Designing a minibinder against a KfrA N-terminal domain

An isoleucine on a short strand marks this site on the KfrA N-terminal DNA-binding domain-containing protein from Betaproteobacteria. Every complex and outcome here is computed, with binding judged from predicted structures rather than measured.

Target sequence: MLARLLRRLLGRQRPLPPASPEERARRLIAAIDAGGIPLNPIALNRLARELGLEVSRQARPEETVARIRALVARL

Starting 72-residue binder: DDDEVAALMLVFAFVFFPDASLDGRLQRLGEDTWELEIRLPDGRTKRMVASRVKDDGKPRYGFFIFDDDDDD

Co-folded model of the target and the binder:
Amino acid sequence: MLARLLRRLLGRQRPLPPASPEERARRLIAAIDAGGIPLNPIALNRLARELGLEVSRQARPEETVARIRALVARL
Amino acid sequence: DDDEVAALMLVFAFVFFPDASLDGRLQRLGEDTWELEIRLPDGRTKRMVASRVKDDGKPRYGFFIFDDDDDD
């Protein structure tokens, strides 16, 4: 019921311009604080590169999260 | 619970795929496992799997994003 209503209301398929990488990083950190653990290094590293970080494909996800968290804390 | 996981899955979906469609399918795969199908505007799909991690005192949810193709 609620999911169907949300889909209709948010079914505006022409999205506003995507959130900036900084805003997406802030949302990422909030989700991690809520208990989420991003285990896919590929997608996480992509966001980090959008933020201007140089990350190895071999970097551990928790290491990349810590760098993003430090960056978000300085915003 | 299921609402908490669904909210987190949606946040991660839009964080990693900001142009994703909200009409992707959310499916429970098991007691501790959920799958979200993420649809992109170009018709491709991505799969995100969330698993509840048994913890020493704090419930946590691990999120994996699986691609059918390599997305280096």

The binder's fourth strand pairs with the target's backbone around that isoleucine, Ile37, while its first helix lays Leu8, Phe12, Val15 and Phe16 against the neighbouring target helices. Swaps always name binder residues. Each mutant is built from and compared with the reference, the best design so far.

1. What follows from Val11→Ile, Phe16→Asn, Phe64→Tyr and Asp72→Asn? The mutant scores far below the reference, with no reliable binding mode. Phe16 normally rests on target Ala43 and Leu44, a nonpolar patch that probably suits a small amide poorly, though any of these swaps could contribute.

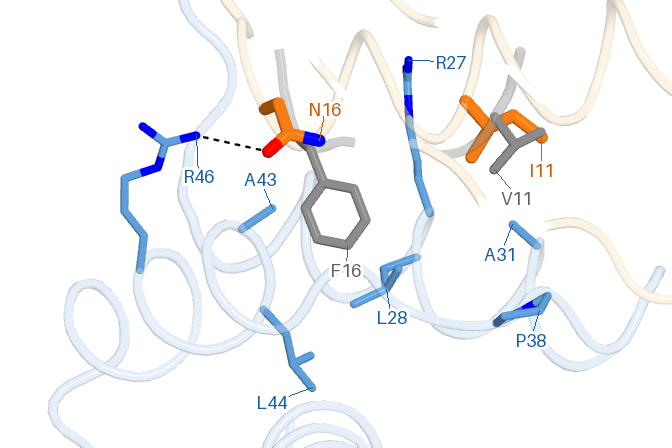
Phe16→Asn and Val11→Ile near target Arg27, Ala31, Ala43 and Leu44, with old side chains gray, new ones orange and target residues blue. In every panel, a dashed line is a polar contact in that particular model; the discussion ignores those that don't recur across predictions.

2. How do Phe16→Ile, Arg60→Gln, Tyr61→Phe and Ile65→Lys fare together? Predicted affinity is far lower, and the complex cannot be modelled confidently. The swaps disturb both the helix contact at Phe16 and the segment running along target Gly35, Ile37 and Asn40, so the cause is unresolved.

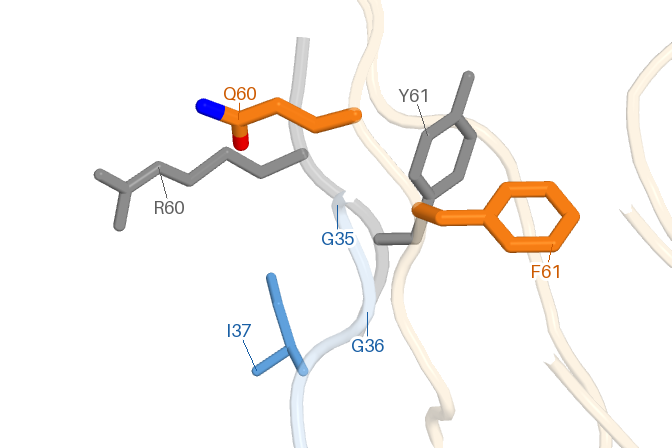
Tyr61→Phe and Arg60→Gln beside target Gly35, Gly36 and Ile37.

3. What about Pro18→Trp with Arg60→Tyr? This pair underperforms badly in silico, leaving the binder's placement uncertain. In the reference, Pro18 touches target Pro18 and Arg24, and Arg60 lies against target Ile37. Either loop position may accommodate a bulky ring poorly.

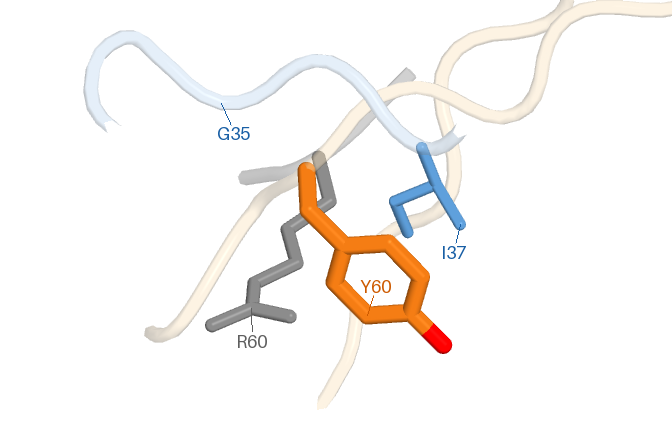
Arg60→Tyr, overlaid on the earlier pose, near target Gly35 and Ile37.

4. Where do Val11→Thr and Phe63→Ile lead? The mutant outperforms the reference in silico and replaces it. Thr11 settles against target Arg27 and Ala31, which valine only grazed. Ile63 gives up contact with target Gly36 but keeps the backbone hydrogen bonds to Ile37 and Leu39, as befits a strand-favoring residue. Binder Leu8 and Phe14 also gain contacts, suggesting a better-seated helix, although neither swap can be credited alone.

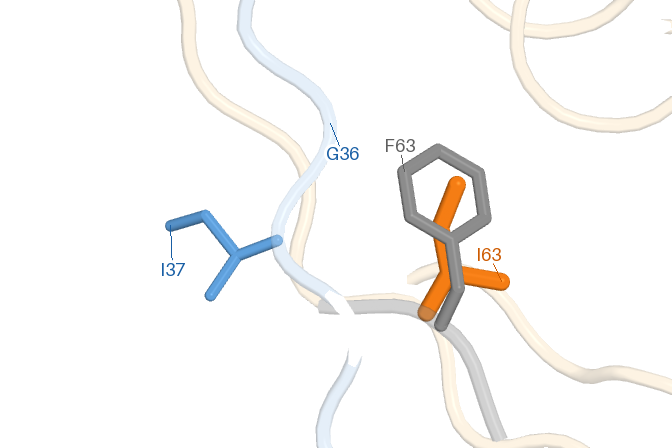
Phe63→Ile beside target Gly36 and Ile37.

5. What is the effect of Lys58→Asn and Phe64→Tyr? Predicted affinity is about unchanged, so the reference stays. Asn58 loses lysine's hydrogen bond to the target's Asp33 backbone and its contact with Ala34, which seem dispensable here. Tyr64 covers target Leu39 and Asn40 just as phenylalanine does.

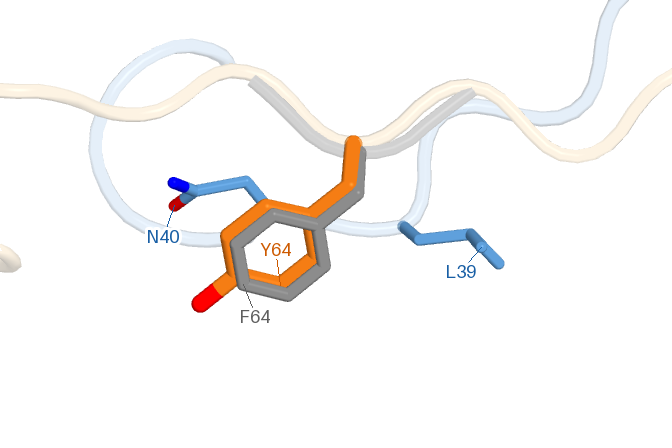
Phe64→Tyr beside target Leu39 and Asn40.

6. How does the binder respond to Tyr61→Thr and Gly62→Met? The pair is predicted to be harmful. Thr61 keeps the backbone bonds to target Gly35 and Ile37, and Met62 adds packing on target Leu39. However, binder Leu8, Phe16 and Lys58 each lose a contact, so the new side chains may shift the binder's seating.

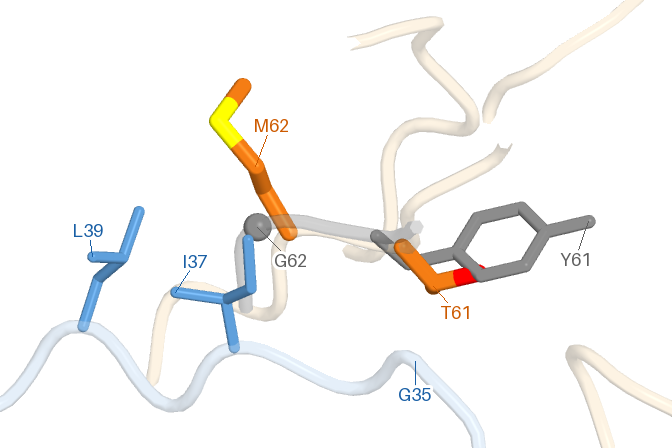
Tyr61→Thr and Gly62→Met along target Gly35, Ile37 and Leu39.

7. What does Ile65→Asp do? It scores level with the reference and is not kept. Aspartate retains the backbone bond to target Asn40 and adds a side-chain hydrogen bond to it. Meanwhile, Phe16 slips off target Leu28 and Leu47, perhaps offsetting the gain.

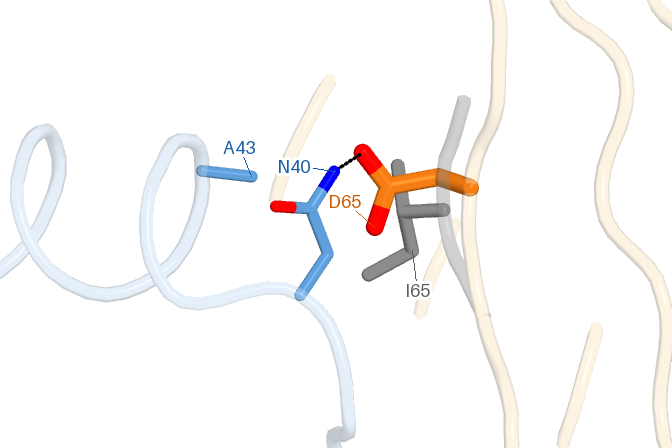
Ile65→Asp near target Asn40 and Ala43.

8. How do Leu8→Gln and Phe12→Tyr compare with the reference? They score far below it. Leucine packs against target Ala31 and Ala34, whereas glutamine only brushes them. Tyr12 keeps most of the ring's packing and hydrogen-bonds to the target's Gly36 backbone. Added polarity at either position could be costly on this nonpolar surface.

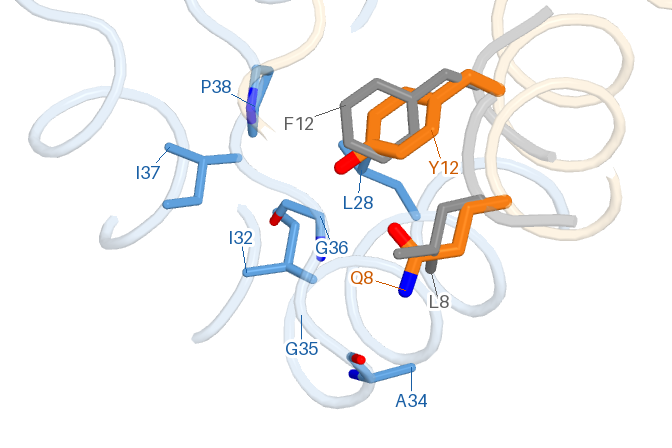
Phe12→Tyr and Leu8→Gln near target Leu28, Ala34, Gly36 and Pro38.

9. And Leu8→Lys by itself? Predicted affinity falls sharply. Lysine leaves target Ala31 and hardly reaches Ala34, while binder Phe14 loses target Ala19 and Arg27. This isolated swap suggests that leucine's hydrophobic fit against the alanines steadies the whole helix.

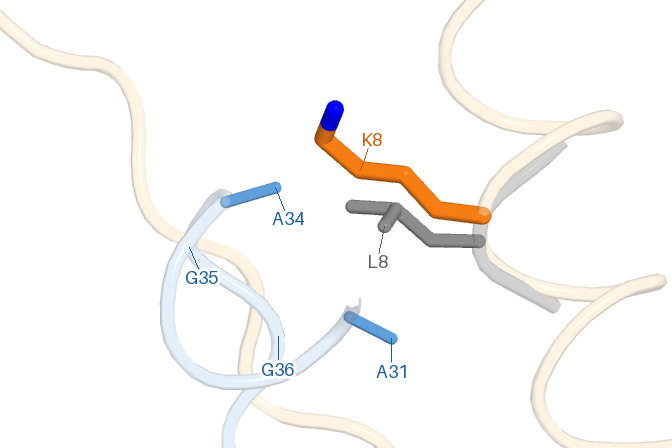
Leu8→Lys facing target Ala31 and Ala34.

10. What comes of Phe16→Lys, Val53→Ala, Pro59→Ala and Tyr61→His? The mutant underperforms severely in silico, with no trustworthy docked arrangement. In the reference, Phe16 sits among target Leu28, Ala43, Leu44 and Leu47, an unlikely home for a charge. Val53 and Pro59 make only glancing contact, but neither their swaps nor the change at strand-pairing Tyr61 can be excluded.

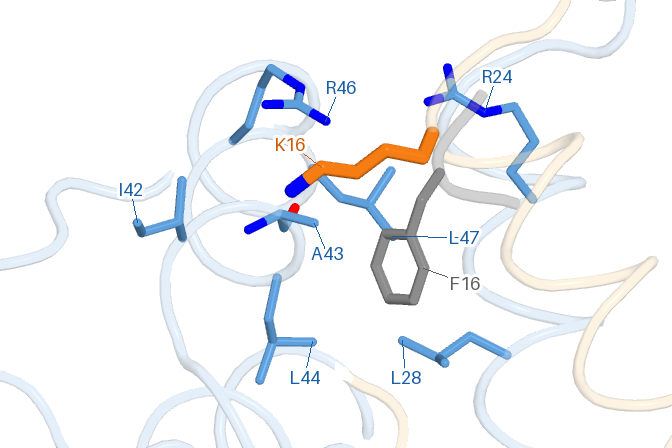
Phe16→Lys, overlaid on the earlier pose, among target Leu28, Ala43, Leu44 and Leu47.

11. Do Leu22→Ile and Arg25→Gln change anything? They are predicted to be harmless, and the reference stands. Position 22 moves from target Leu10 to Leu6, and position 25 trades a faint contact with target Leu2 for one with Ala3. The target's N-terminal segment appears undemanding.

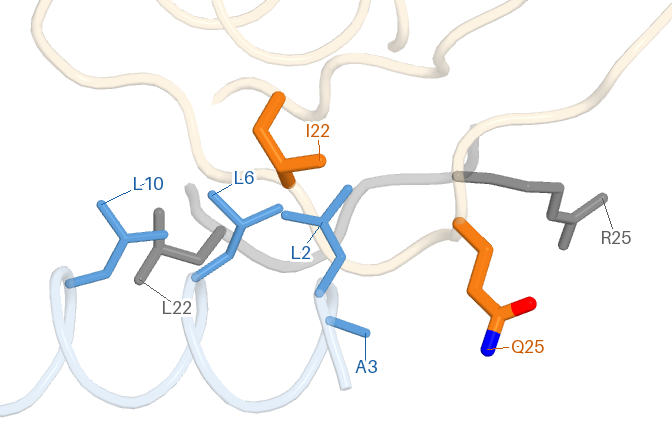
Leu22→Ile and Arg25→Gln near target Leu2, Ala3, Leu6 and Leu10.

12. What happens with Leu22→Pro? The mutant ties with the reference in silico and is set aside. Proline still contacts target Leu10, so this loop position seems to accept varied nonpolar shapes.

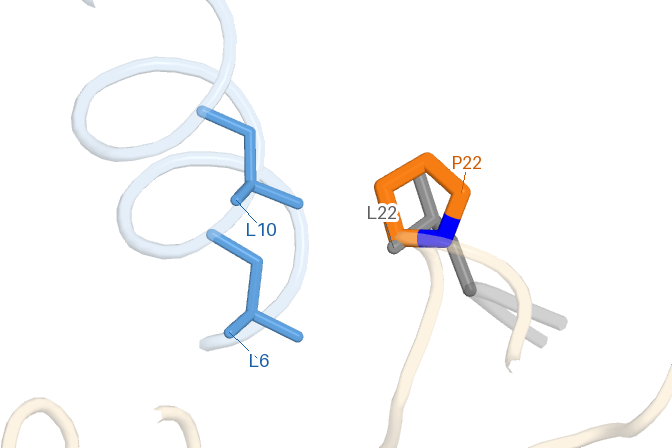
Leu22→Pro near target Leu6 and Leu10.

13. How does Phe64→Asp turn out? Predicted affinity is higher, making this the new reference. Aspartate still touches target Leu39 and now hydrogen-bonds to Asn40, while binder Ile65 gains packing on that asparagine. Since tyrosine here brought neither this bond nor a gain, a short acceptor probably suits the target's amide better than a ring.

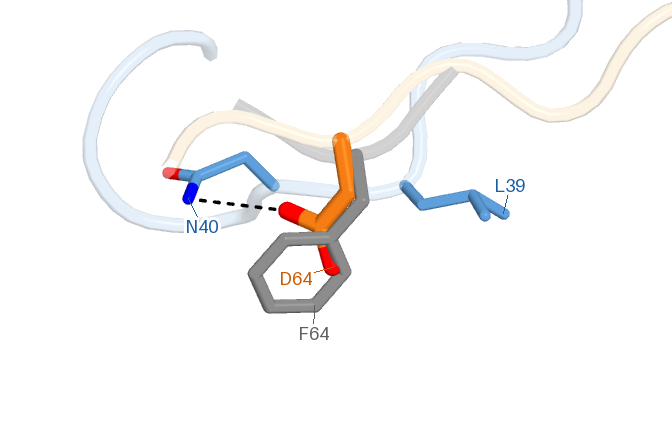
Phe64→Asp beside target Leu39 and Asn40.

14. Does Lys54→Leu matter? It scores about the same and is not retained. Neither side chain at this loop position makes lasting contact with the target, so the added hydrophobicity has no apparent partner.

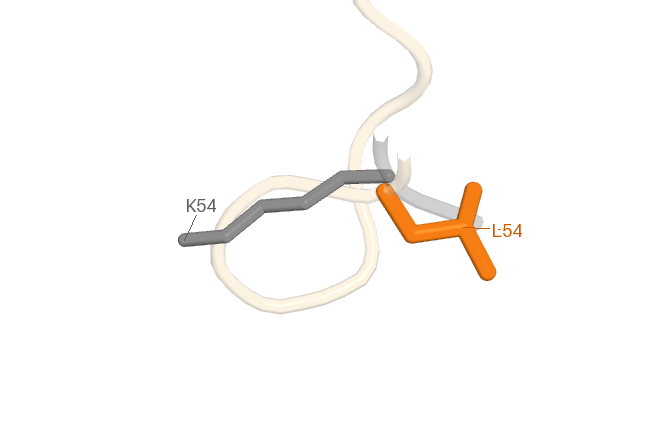
Lys54→Leu, with no target residue close enough to show.

15. What results from Leu8→Arg, Phe14→Val, Gly62→Ala and Asp64→Thr? The set is predicted to be very harmful. Arg8 hydrogen-bonds to the target's Ala34 backbone but abandons Ala31. Val14 loses the ring's packing on target Ala19 and Arg27, Thr64 lacks the Asn40 bond, and Ala62 only skims target Ile37 and Leu39. A new salt bridge between binder Asp67 and target Arg46 apparently cannot compensate.

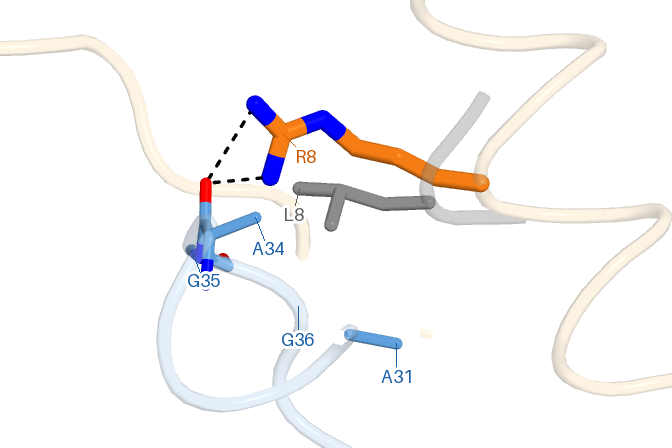
Leu8→Arg near target Ala31, Ala34, Gly35 and Gly36.

16. What does Phe17→Tyr bring? Predicted affinity holds steady, as does the reference. Phenylalanine has no consistent target contact from this loop, and tyrosine merely grazes target Ala43 and Arg46. A new bond from binder Phe16's backbone to Arg46 brings no evident benefit.

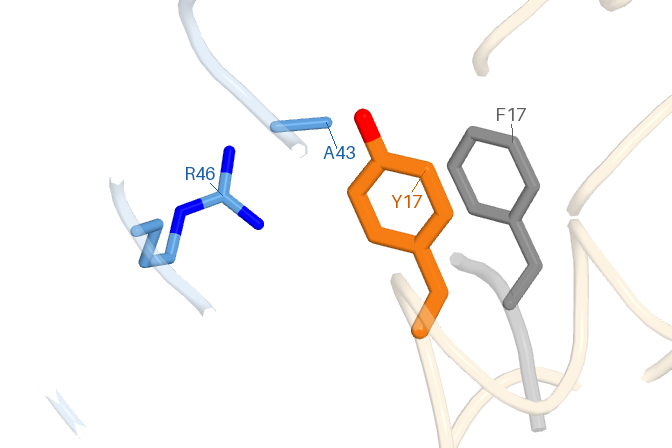
Phe17→Tyr near target Ala43 and Arg46.

17. How does Ile65→Asp behave with Asp64 present? This time it scores below the reference. Asp65 hydrogen-bonds to target Asn40 through its side chain, but its backbone bond and Asp64's bond to that residue both vanish. The adjacent carboxylates may repel each other or compete for the amide, which would explain why the swap was neutral beside Phe64.

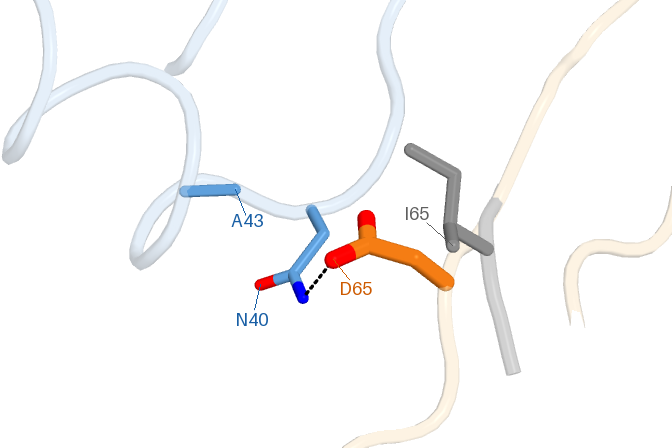
Ile65→Asp beside target Asn40 and Ala43.

18. What of Thr45→Val, Asp56→Gly, Gly62→Ala and Asp72→Gln? Together they are predicted to be helpful, and all are carried forward. Only Ala62 engages the target, setting its methyl group against Leu39, which glycine scarcely touched. That is a plausible source of the gain, but Ala62 made little contact in mutant 15, and the other swaps could act through the binder's fold or charge.

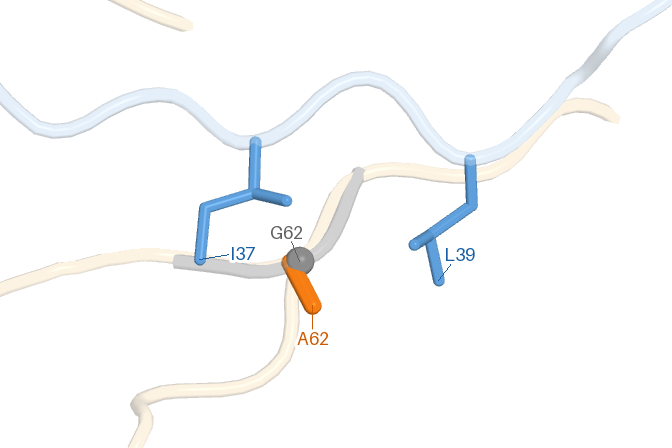
Gly62→Ala beside target Ile37 and Leu39.

Mutant 18 is the best design overall, scoring far above the start with a confidently predicted interface. It carries Val11→Thr, Thr45→Val, Asp56→Gly, Gly62→Ala, Phe63→Ile, Phe64→Asp and Asp72→Gln.

Final sequence: DDDEVAALMLTFAFVFFPDASLDGRLQRLGEDTWELEIRLPDGRVKRMVASRVKDGGKPRYAIDIFDDDDDQ

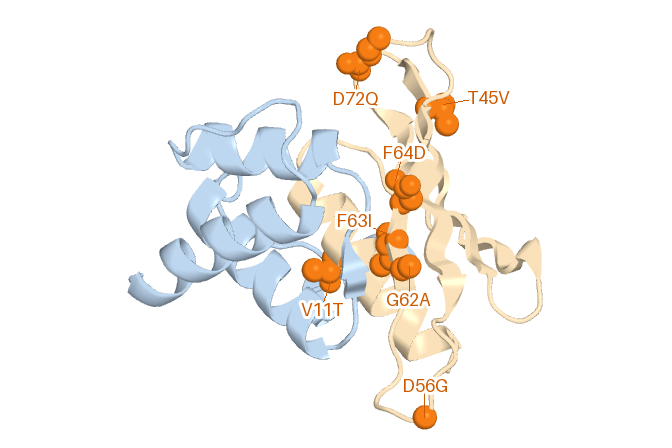
The final complex, with the target pale blue, the binder pale orange and side chains that differ from the start as orange spheres.

What does this target want? The predictions favor a largely hydrophobic helix face, with binder Leu8 on target Ala31 and Ala34, Phe12 on Leu28 and Pro38, Val15 on Arg24, Arg27 and Leu28, and Phe16 on Ala43 and Leu44. Thr11 and Phe14 extend that face over target Arg27.

They also favor a paired strand, with binder Tyr61 and Ile63 bonding to the target backbone at Gly35, Ile37 and Leu39. Small Ala62 fits against target Leu39, while Asp64's side chain and Ile65's backbone hold Asn40. Binder positions 17, 22, 25, 54 and 58 look tolerant.

The predictions argue against a polar or charged residue at binder position 8 and against acids at both 64 and 65. Replacing Phe16, Arg60 or Tyr61 also looks risky, although those swaps only ever came in combinations.